Q: The target is PqqD, coenzyme PQQ synthesis protein D from Methylococcaceae: MTRIRQLLSLSSAIRRSENSLSAEVDDTVVLMSIQQGAYYSLDSIGAEIWRRLDRPMLVTELCAILKQEYDAEPTTIQRDVLALLESLDKECLIEIVPEPTAR

The starting design is a 91-residue minibinder: MSELSRKSVEEALELYKKSGNTDYLEYLLYEILPKFGVSEEELYELFKEFVKENKEEIKKYNPRKLYELVRFDLTEFIRYIFDELEKRKNV

Where do they meet?

A: A binder strand pairs with the target's strand at Tyr39 and Ser41. Binder helices cover target Val30, Met32 and Ile34, while a binder loop reaches the target helices bearing Ile45 and Leu84. All structures and binding effects here are computed estimates, untested by experiment. Each design mutates the parent, meaning the best binder so far.

Q: How would p.Phe47Trp + p.Arg71Lys change the interaction with the target?

A: It is predicted to strengthen it, and this design becomes the parent. Trp47, in the third helix, covers much the same patch as phenylalanine, including target Val30, Met32 and Tyr39. On the binder's strand, Lys71 trades arginine's hydrogen bond to the target's Gln36 backbone for a salt bridge with Glu91. Either mutation could be responsible.

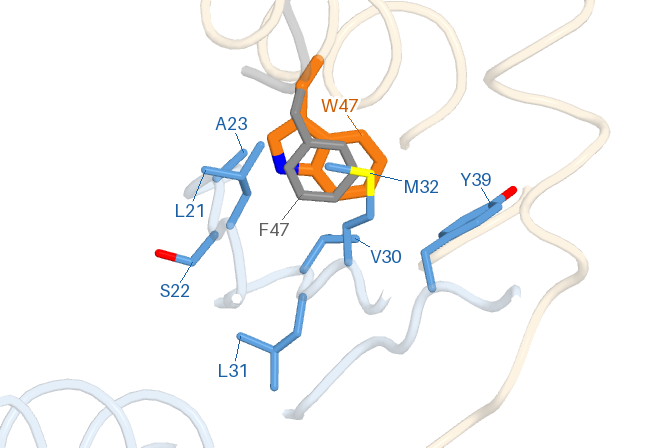
Close-up of p.Phe47Trp, old side chain gray and new orange, with target residues including Val30, Met32 and Tyr39 in blue. Each close-up shows one of several predicted models, with close polar atoms joined by dashes; the discussion ignores those that don't recur across predictions.

Q: Is p.Tyr16Gln bad news for binding?

A: Yes, predicted binding suffers badly. Tyr16, in the first helix, only grazes target Gln36 and Gly37, and glutamine makes no lasting contact. That hardly explains so large a loss, though the ring may brace the binder's fold.

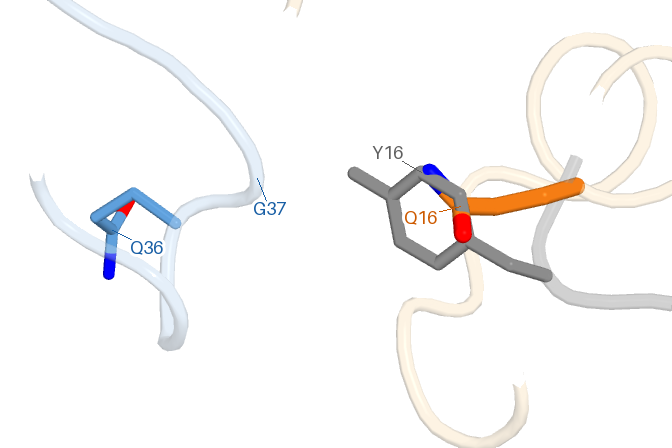
The mutation p.Tyr16Gln near target Gln36 and Gly37.

Q: Does the p.Phe72Tyr variant bind less well than the parent?

A: No, about as well in the model. This strand residue keeps its backbone pairing and side-chain contact with target Tyr39 and now also touches Tyr40. The added hydroxyl brings no evident benefit, so Phe72 stays.

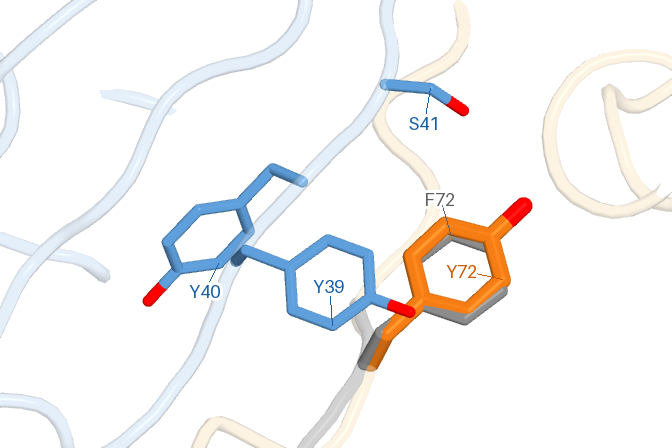
The mutation p.Phe72Tyr beside target Tyr39, Tyr40 and Ser41.

Q: What would you expect from p.Lys71Asn?

A: Expect much weaker binding. Asparagine still touches target Tyr40 but loses Ala38 and the Glu91 salt bridge, probably because it is short and uncharged. Binder Tyr67 also slips away from target Ile45 and Ile49.

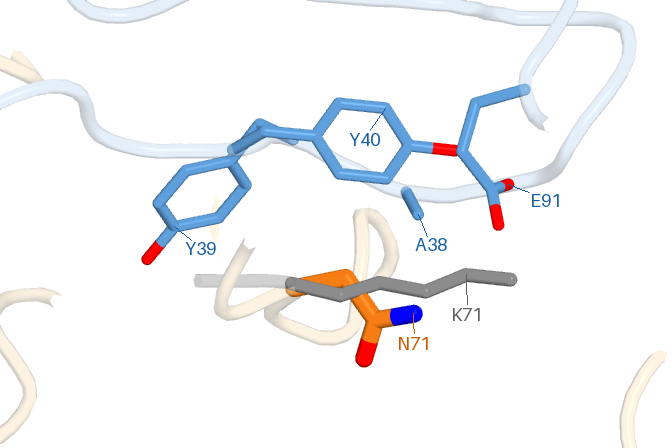
The mutation p.Lys71Asn with target Ala38, Tyr40 and Glu91.

Q: Judge p.Lys59His + p.Tyr67Asp: does binding drop?

A: Yes, it is predicted to drop. In the third helix, His59 replaces a salt bridge to target Asp26 with a hydrogen bond to Thr28. In the loop, Asp67 leaves the largely hydrophobic pocket that tyrosine fills among target Ile45, Ile49, Val81 and Leu84, meeting Ala83 and Ser87 instead. A small acid seems ill suited to that pocket, but both mutations may contribute.

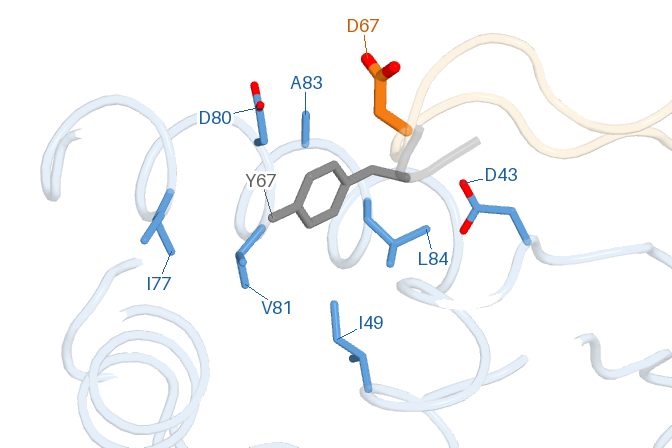
The mutation p.Tyr67Asp with target Ile49, Asp80, Val81 and Leu84.

Q: How would p.Leu66Ile + p.Tyr67Glu affect the interaction?

A: It likely wouldn't change it, by the prediction, and the parent stands. Glu67 also vacates the pocket and lies near the like-charged target Asp80, while binder Lys71 loses its salt bridge. However, Ile66 keeps leucine's contact with target Ile45 and adds Asp80 and Leu84, which may compensate.

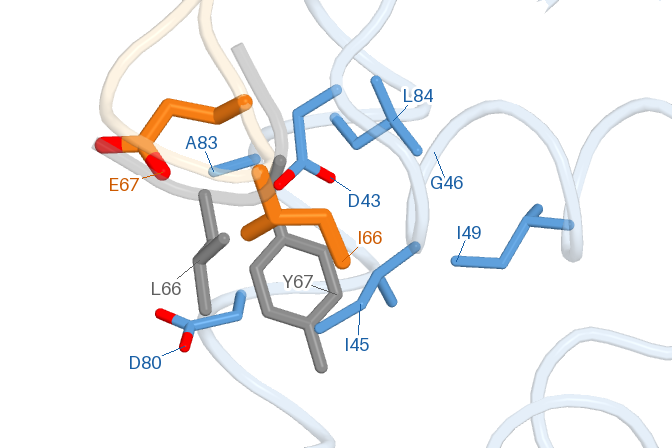
The mutations p.Leu66Ile + p.Tyr67Glu near target Ile45, Asp80 and Leu84.

Q: Does p.Glu68Ala spell trouble?

A: No, the modelled effect is neutral, and Glu68 is kept. Both side chains at this loop position only skim the target around Ser41 to Asp43, so the carboxylate appears to contribute little.

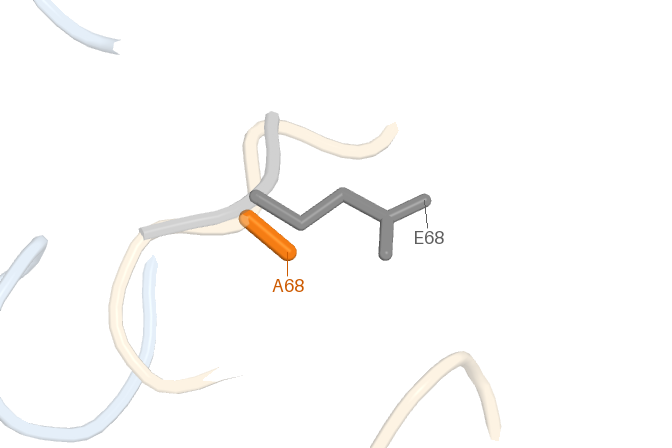
The mutation p.Glu68Ala, with no target residue close enough to draw.

Q: Does p.Asp73Ser bind less well than the parent?

A: Yes, less well, as predicted. Aspartate and serine alike make only glancing contact near target Gly37 and Tyr39, though binder Glu76 no longer rests against Tyr39. The contacts explain little; Asp73 may help stabilize the start of the following helix.

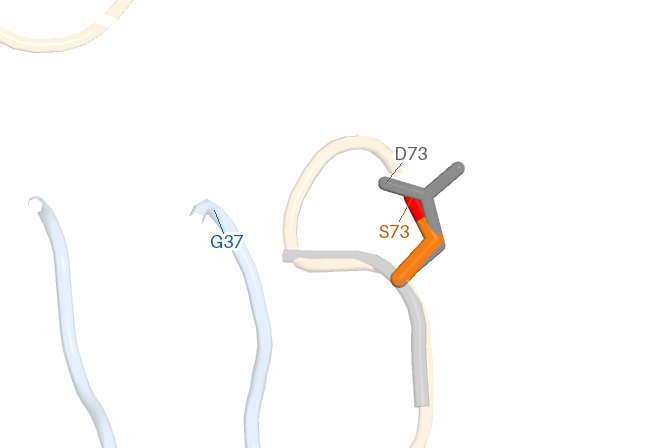
The mutation p.Asp73Ser near target Gly37.

Q: What would you expect if the binder carried p.Leu69Met + p.Val70Thr?

A: Expect roughly unchanged binding, so neither is carried forward. On the strand, Met69 keeps leucine's contacts with target Tyr40, Leu42, Ser87 and Leu88, exchanging Leu93 for Glu91. Thr70 preserves the backbone pairing with target Ser41. Binder Glu76, meanwhile, loses hold of target Tyr39.

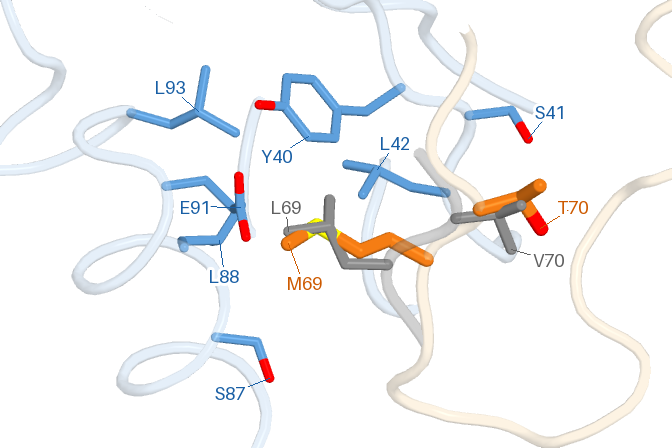
The mutations p.Leu69Met + p.Val70Thr with target Tyr40, Ser41, Leu42 and Leu88.

Q: Judge p.Lys71Val: does binding fall?

A: Yes, computed binding falls. Valine generally suits strands, yet like asparagine it retains only target Tyr40, losing Ala38 and Glu91. Together, the two results suggest this position needs reach and probably positive charge.

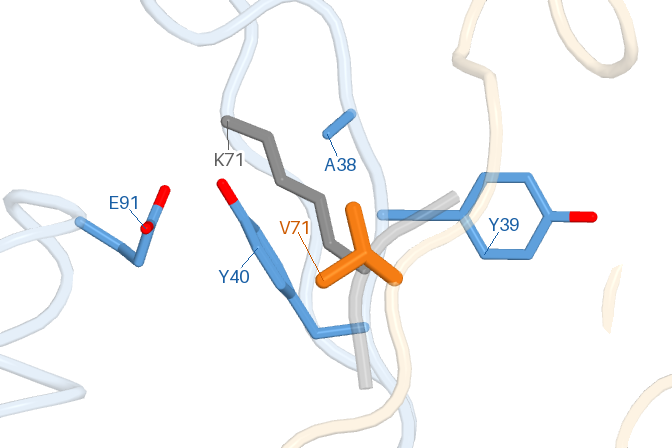
The mutation p.Lys71Val with target Ala38, Tyr40 and Glu91.

Q: How would p.Phe50Trp + p.Leu74Tyr alter the interaction?

A: It is predicted to weaken it. Trp50, in the third helix, touches target Tyr39 just as phenylalanine does. Tyr74, in the fourth, gains a hydrogen bond to the target's Ile34 backbone but loses leucine's contact with Tyr39. The extra bulk may crowd this region, although neither mutation can be singled out.

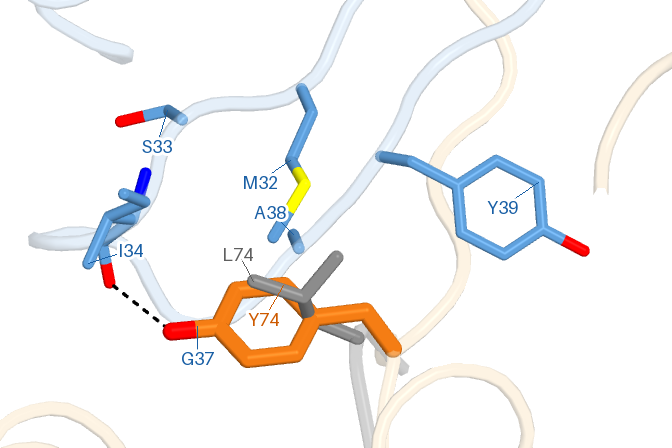
The mutation p.Leu74Tyr among target Met32, Ile34, Gly37 and Tyr39.

Q: Is p.Leu74Phe + p.Glu76His bad news?

A: Yes, binding suffers in the model. His76 reproduces glutamate's hydrogen bond and contact with target Tyr39. Phe74 keeps target Met32, Ile34, Gly37 and Ala38 but, like tyrosine, loses Tyr39. Leucine may fit better than a flat ring, though both aromatics come with a second mutation.

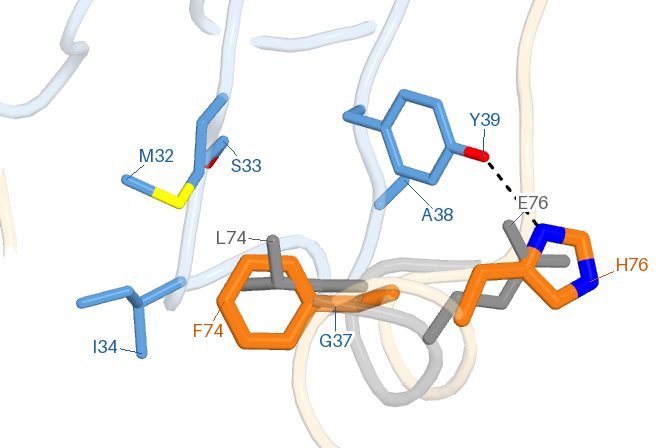
The mutations p.Leu74Phe + p.Glu76His near target Met32, Ile34 and Tyr39.

Q: Does p.Leu69Met alone bind less well than the parent?

A: No, it is predicted to bind better and becomes the new parent. Methionine sits against target Tyr40, Leu42, Ser87 and Leu88, dropping Leu93. The new contacts arise elsewhere: binder Ile58 and Tyr61 hydrogen-bond to target Ser41, and binder Lys59 meets target Thr28. Flexible methionine may let that stretch settle closer, a benefit that Thr70 perhaps cancels in the earlier pair.

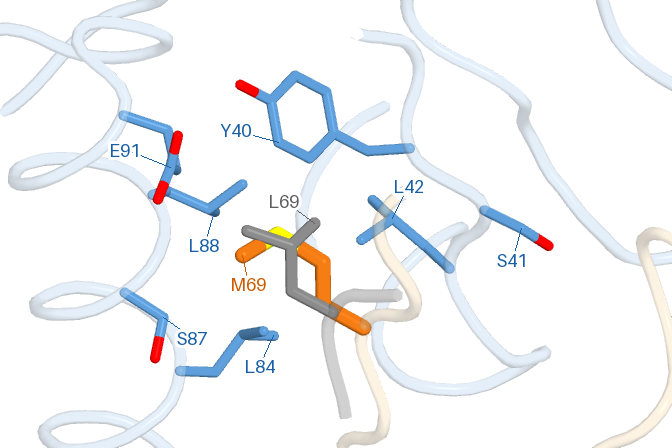
The mutation p.Leu69Met among target Tyr40, Leu42, Ser87 and Leu88.

Q: What would you expect from p.Tyr44Ser + p.Glu68Pro?

A: Expect weaker binding. Tyr44, in the third helix, hydrogen-bonds to the target's Ser22 backbone, whereas serine only brushes Leu21. In this parent, Glu68 makes backbone hydrogen bonds with target Asp43, and proline loses them. Either loss could matter.

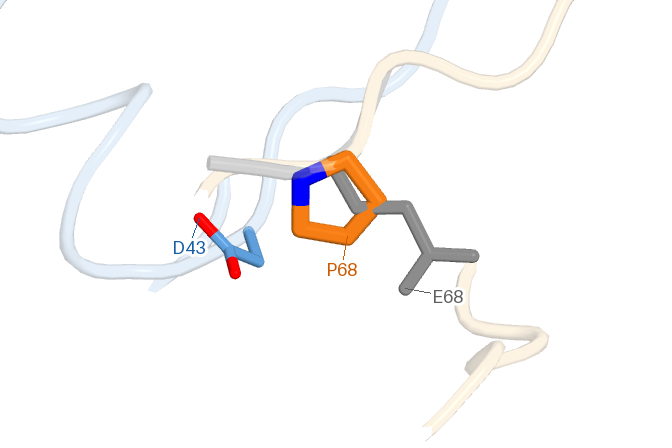
The mutation p.Glu68Pro beside target Asp43.

Q: Judge p.Thr22Ser: does binding drop?

A: Yes, the prediction is a drop. Thr22, in the second helix, lies only loosely against target Ile34 to Gly37, and serine actually makes firmer contact with Gln35. Farther away, binder Ile58 and Tyr61 lose their bonds to target Ser41. Why removing a methyl group does this is unclear.

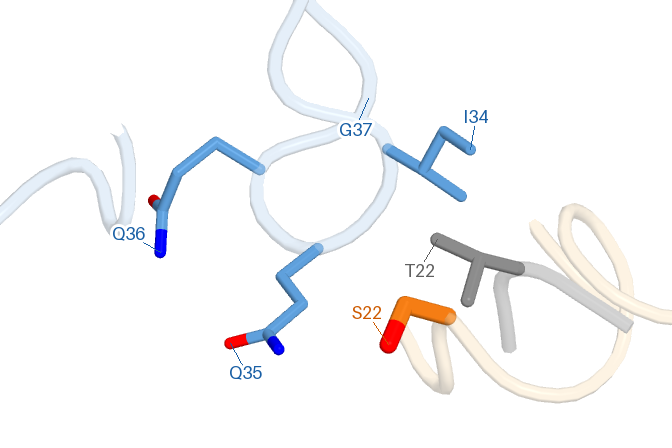
The mutation p.Thr22Ser near target Ile34, Gln35, Gln36 and Gly37.

Q: How would p.Glu68Pro by itself change the interaction?

A: It would weaken it, according to the model. Proline removes a like-charge pairing with target Asp43, but also the backbone hydrogen bonds to it, and binder Leu66 leaves target Ile45. Since alanine is tolerated in the earlier parent, proline's rigidity and missing amide hydrogen are the likelier causes.

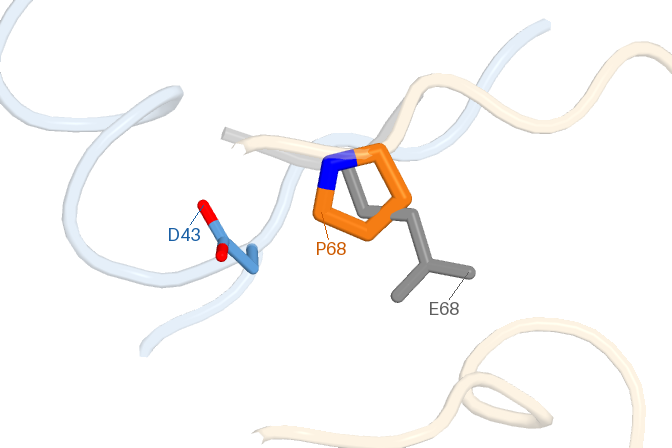
The mutation p.Glu68Pro next to target Asp43.

Q: Is p.Lys52Glu bad for binding?

A: Yes, predicted binding suffers. Neither residue at this third-helix position has a lasting target contact, but nearby binder Lys55 loses its salt bridge with target Asp26. Reversing the charge may divert Lys55 or make the helix less attractive to the target's acidic loop.

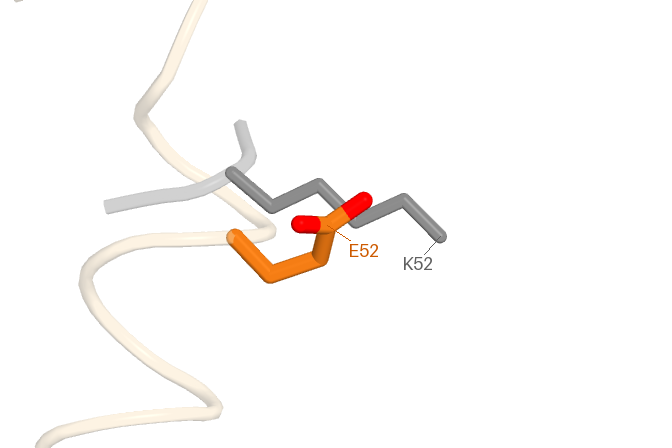
The mutation p.Lys52Glu, with no target residue near enough to show.

Q: Does p.Tyr67Lys bind less well than the parent?

A: Yes, less well in the prediction. Lysine touches only target Ala83, giving up the hydrophobic pocket and the backbone hydrogen bond to Asp43, and forms no salt bridge with Asp80. Either charge appears to leave this pocket, a cost that Ile66 may offset in the glutamate design.

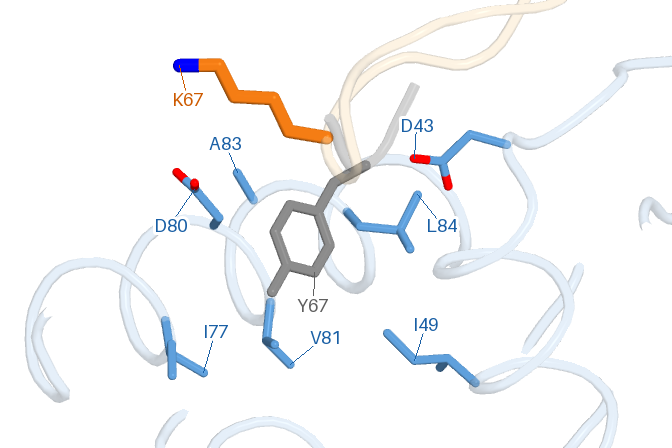
The mutation p.Tyr67Lys with target Asp43, Ile49, Asp80 and Ala83.

Q: What would you expect from p.Tyr44Ser alone?

A: Expect weaker binding. Serine seems too short to replace tyrosine's hydrogen bond to the target's Ser22 backbone. Binder Ile58 and Tyr61 also release target Ser41, as in several other weaker designs, so the loss may not be purely local.

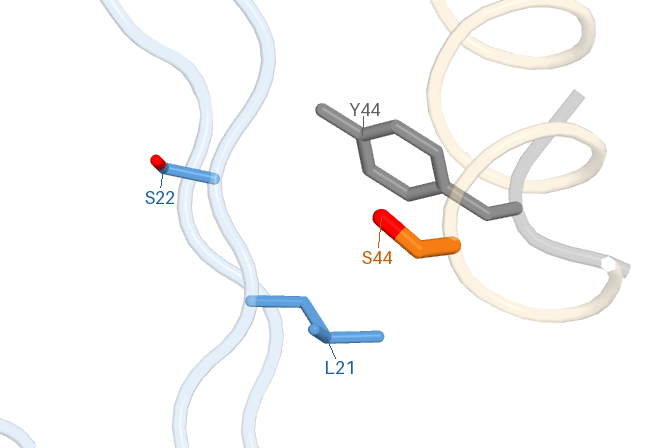
The mutation p.Tyr44Ser beside target Leu21 and Ser22.

Q: Which design is best overall?

A: The one carrying p.Phe47Trp + p.Leu69Met + p.Arg71Lys. It has a confidently modelled interface and is predicted to bind better than the starting design.

Its sequence is: MSELSRKSVEEALELYKKSGNTDYLEYLLYEILPKFGVSEEELYELWKEFVKENKEEIKKYNPRKLYEMVKFDLTEFIRYIFDELEKRKNV

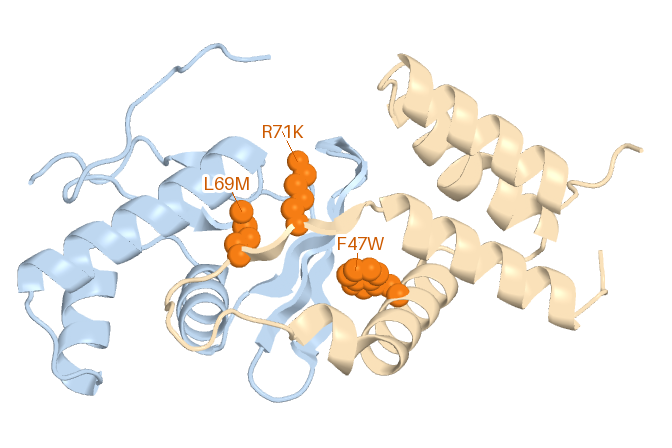
The final complex, target pale blue and binder pale orange, with side chains that differ from the start as orange spheres.

Q: What does this target want from a binder?

A: The predictions favor a strand whose backbone pairs with target Tyr39 and Ser41 through binder positions 72 and 70, with hydrophobic side chains around it. These include an aromatic at 47 over target Val30 and Met32, leucine at 74 against Met32 and Ile34, methionine at 69 against Leu42 and Leu88, and tyrosine at 67 in the pocket by Ile45 and Leu84.

At the edges, they favor long, positive side chains: binder Lys71 toward target Glu91, and binder Lys55 and Lys59 toward target Asp26. Binder Tyr44 and Tyr61 supply hydrogen bonds to target Ser22 and Ser41, respectively.

On the binder, they argue against short side chains at 71 or 44, proline at 68, an acid at 52, an uncompensated charge at 67 and, less certainly, aromatics at 74. They also favor keeping binder Tyr16, Thr22 and Asp73, whose replacement lowers predicted binding even though they make little contact with the target.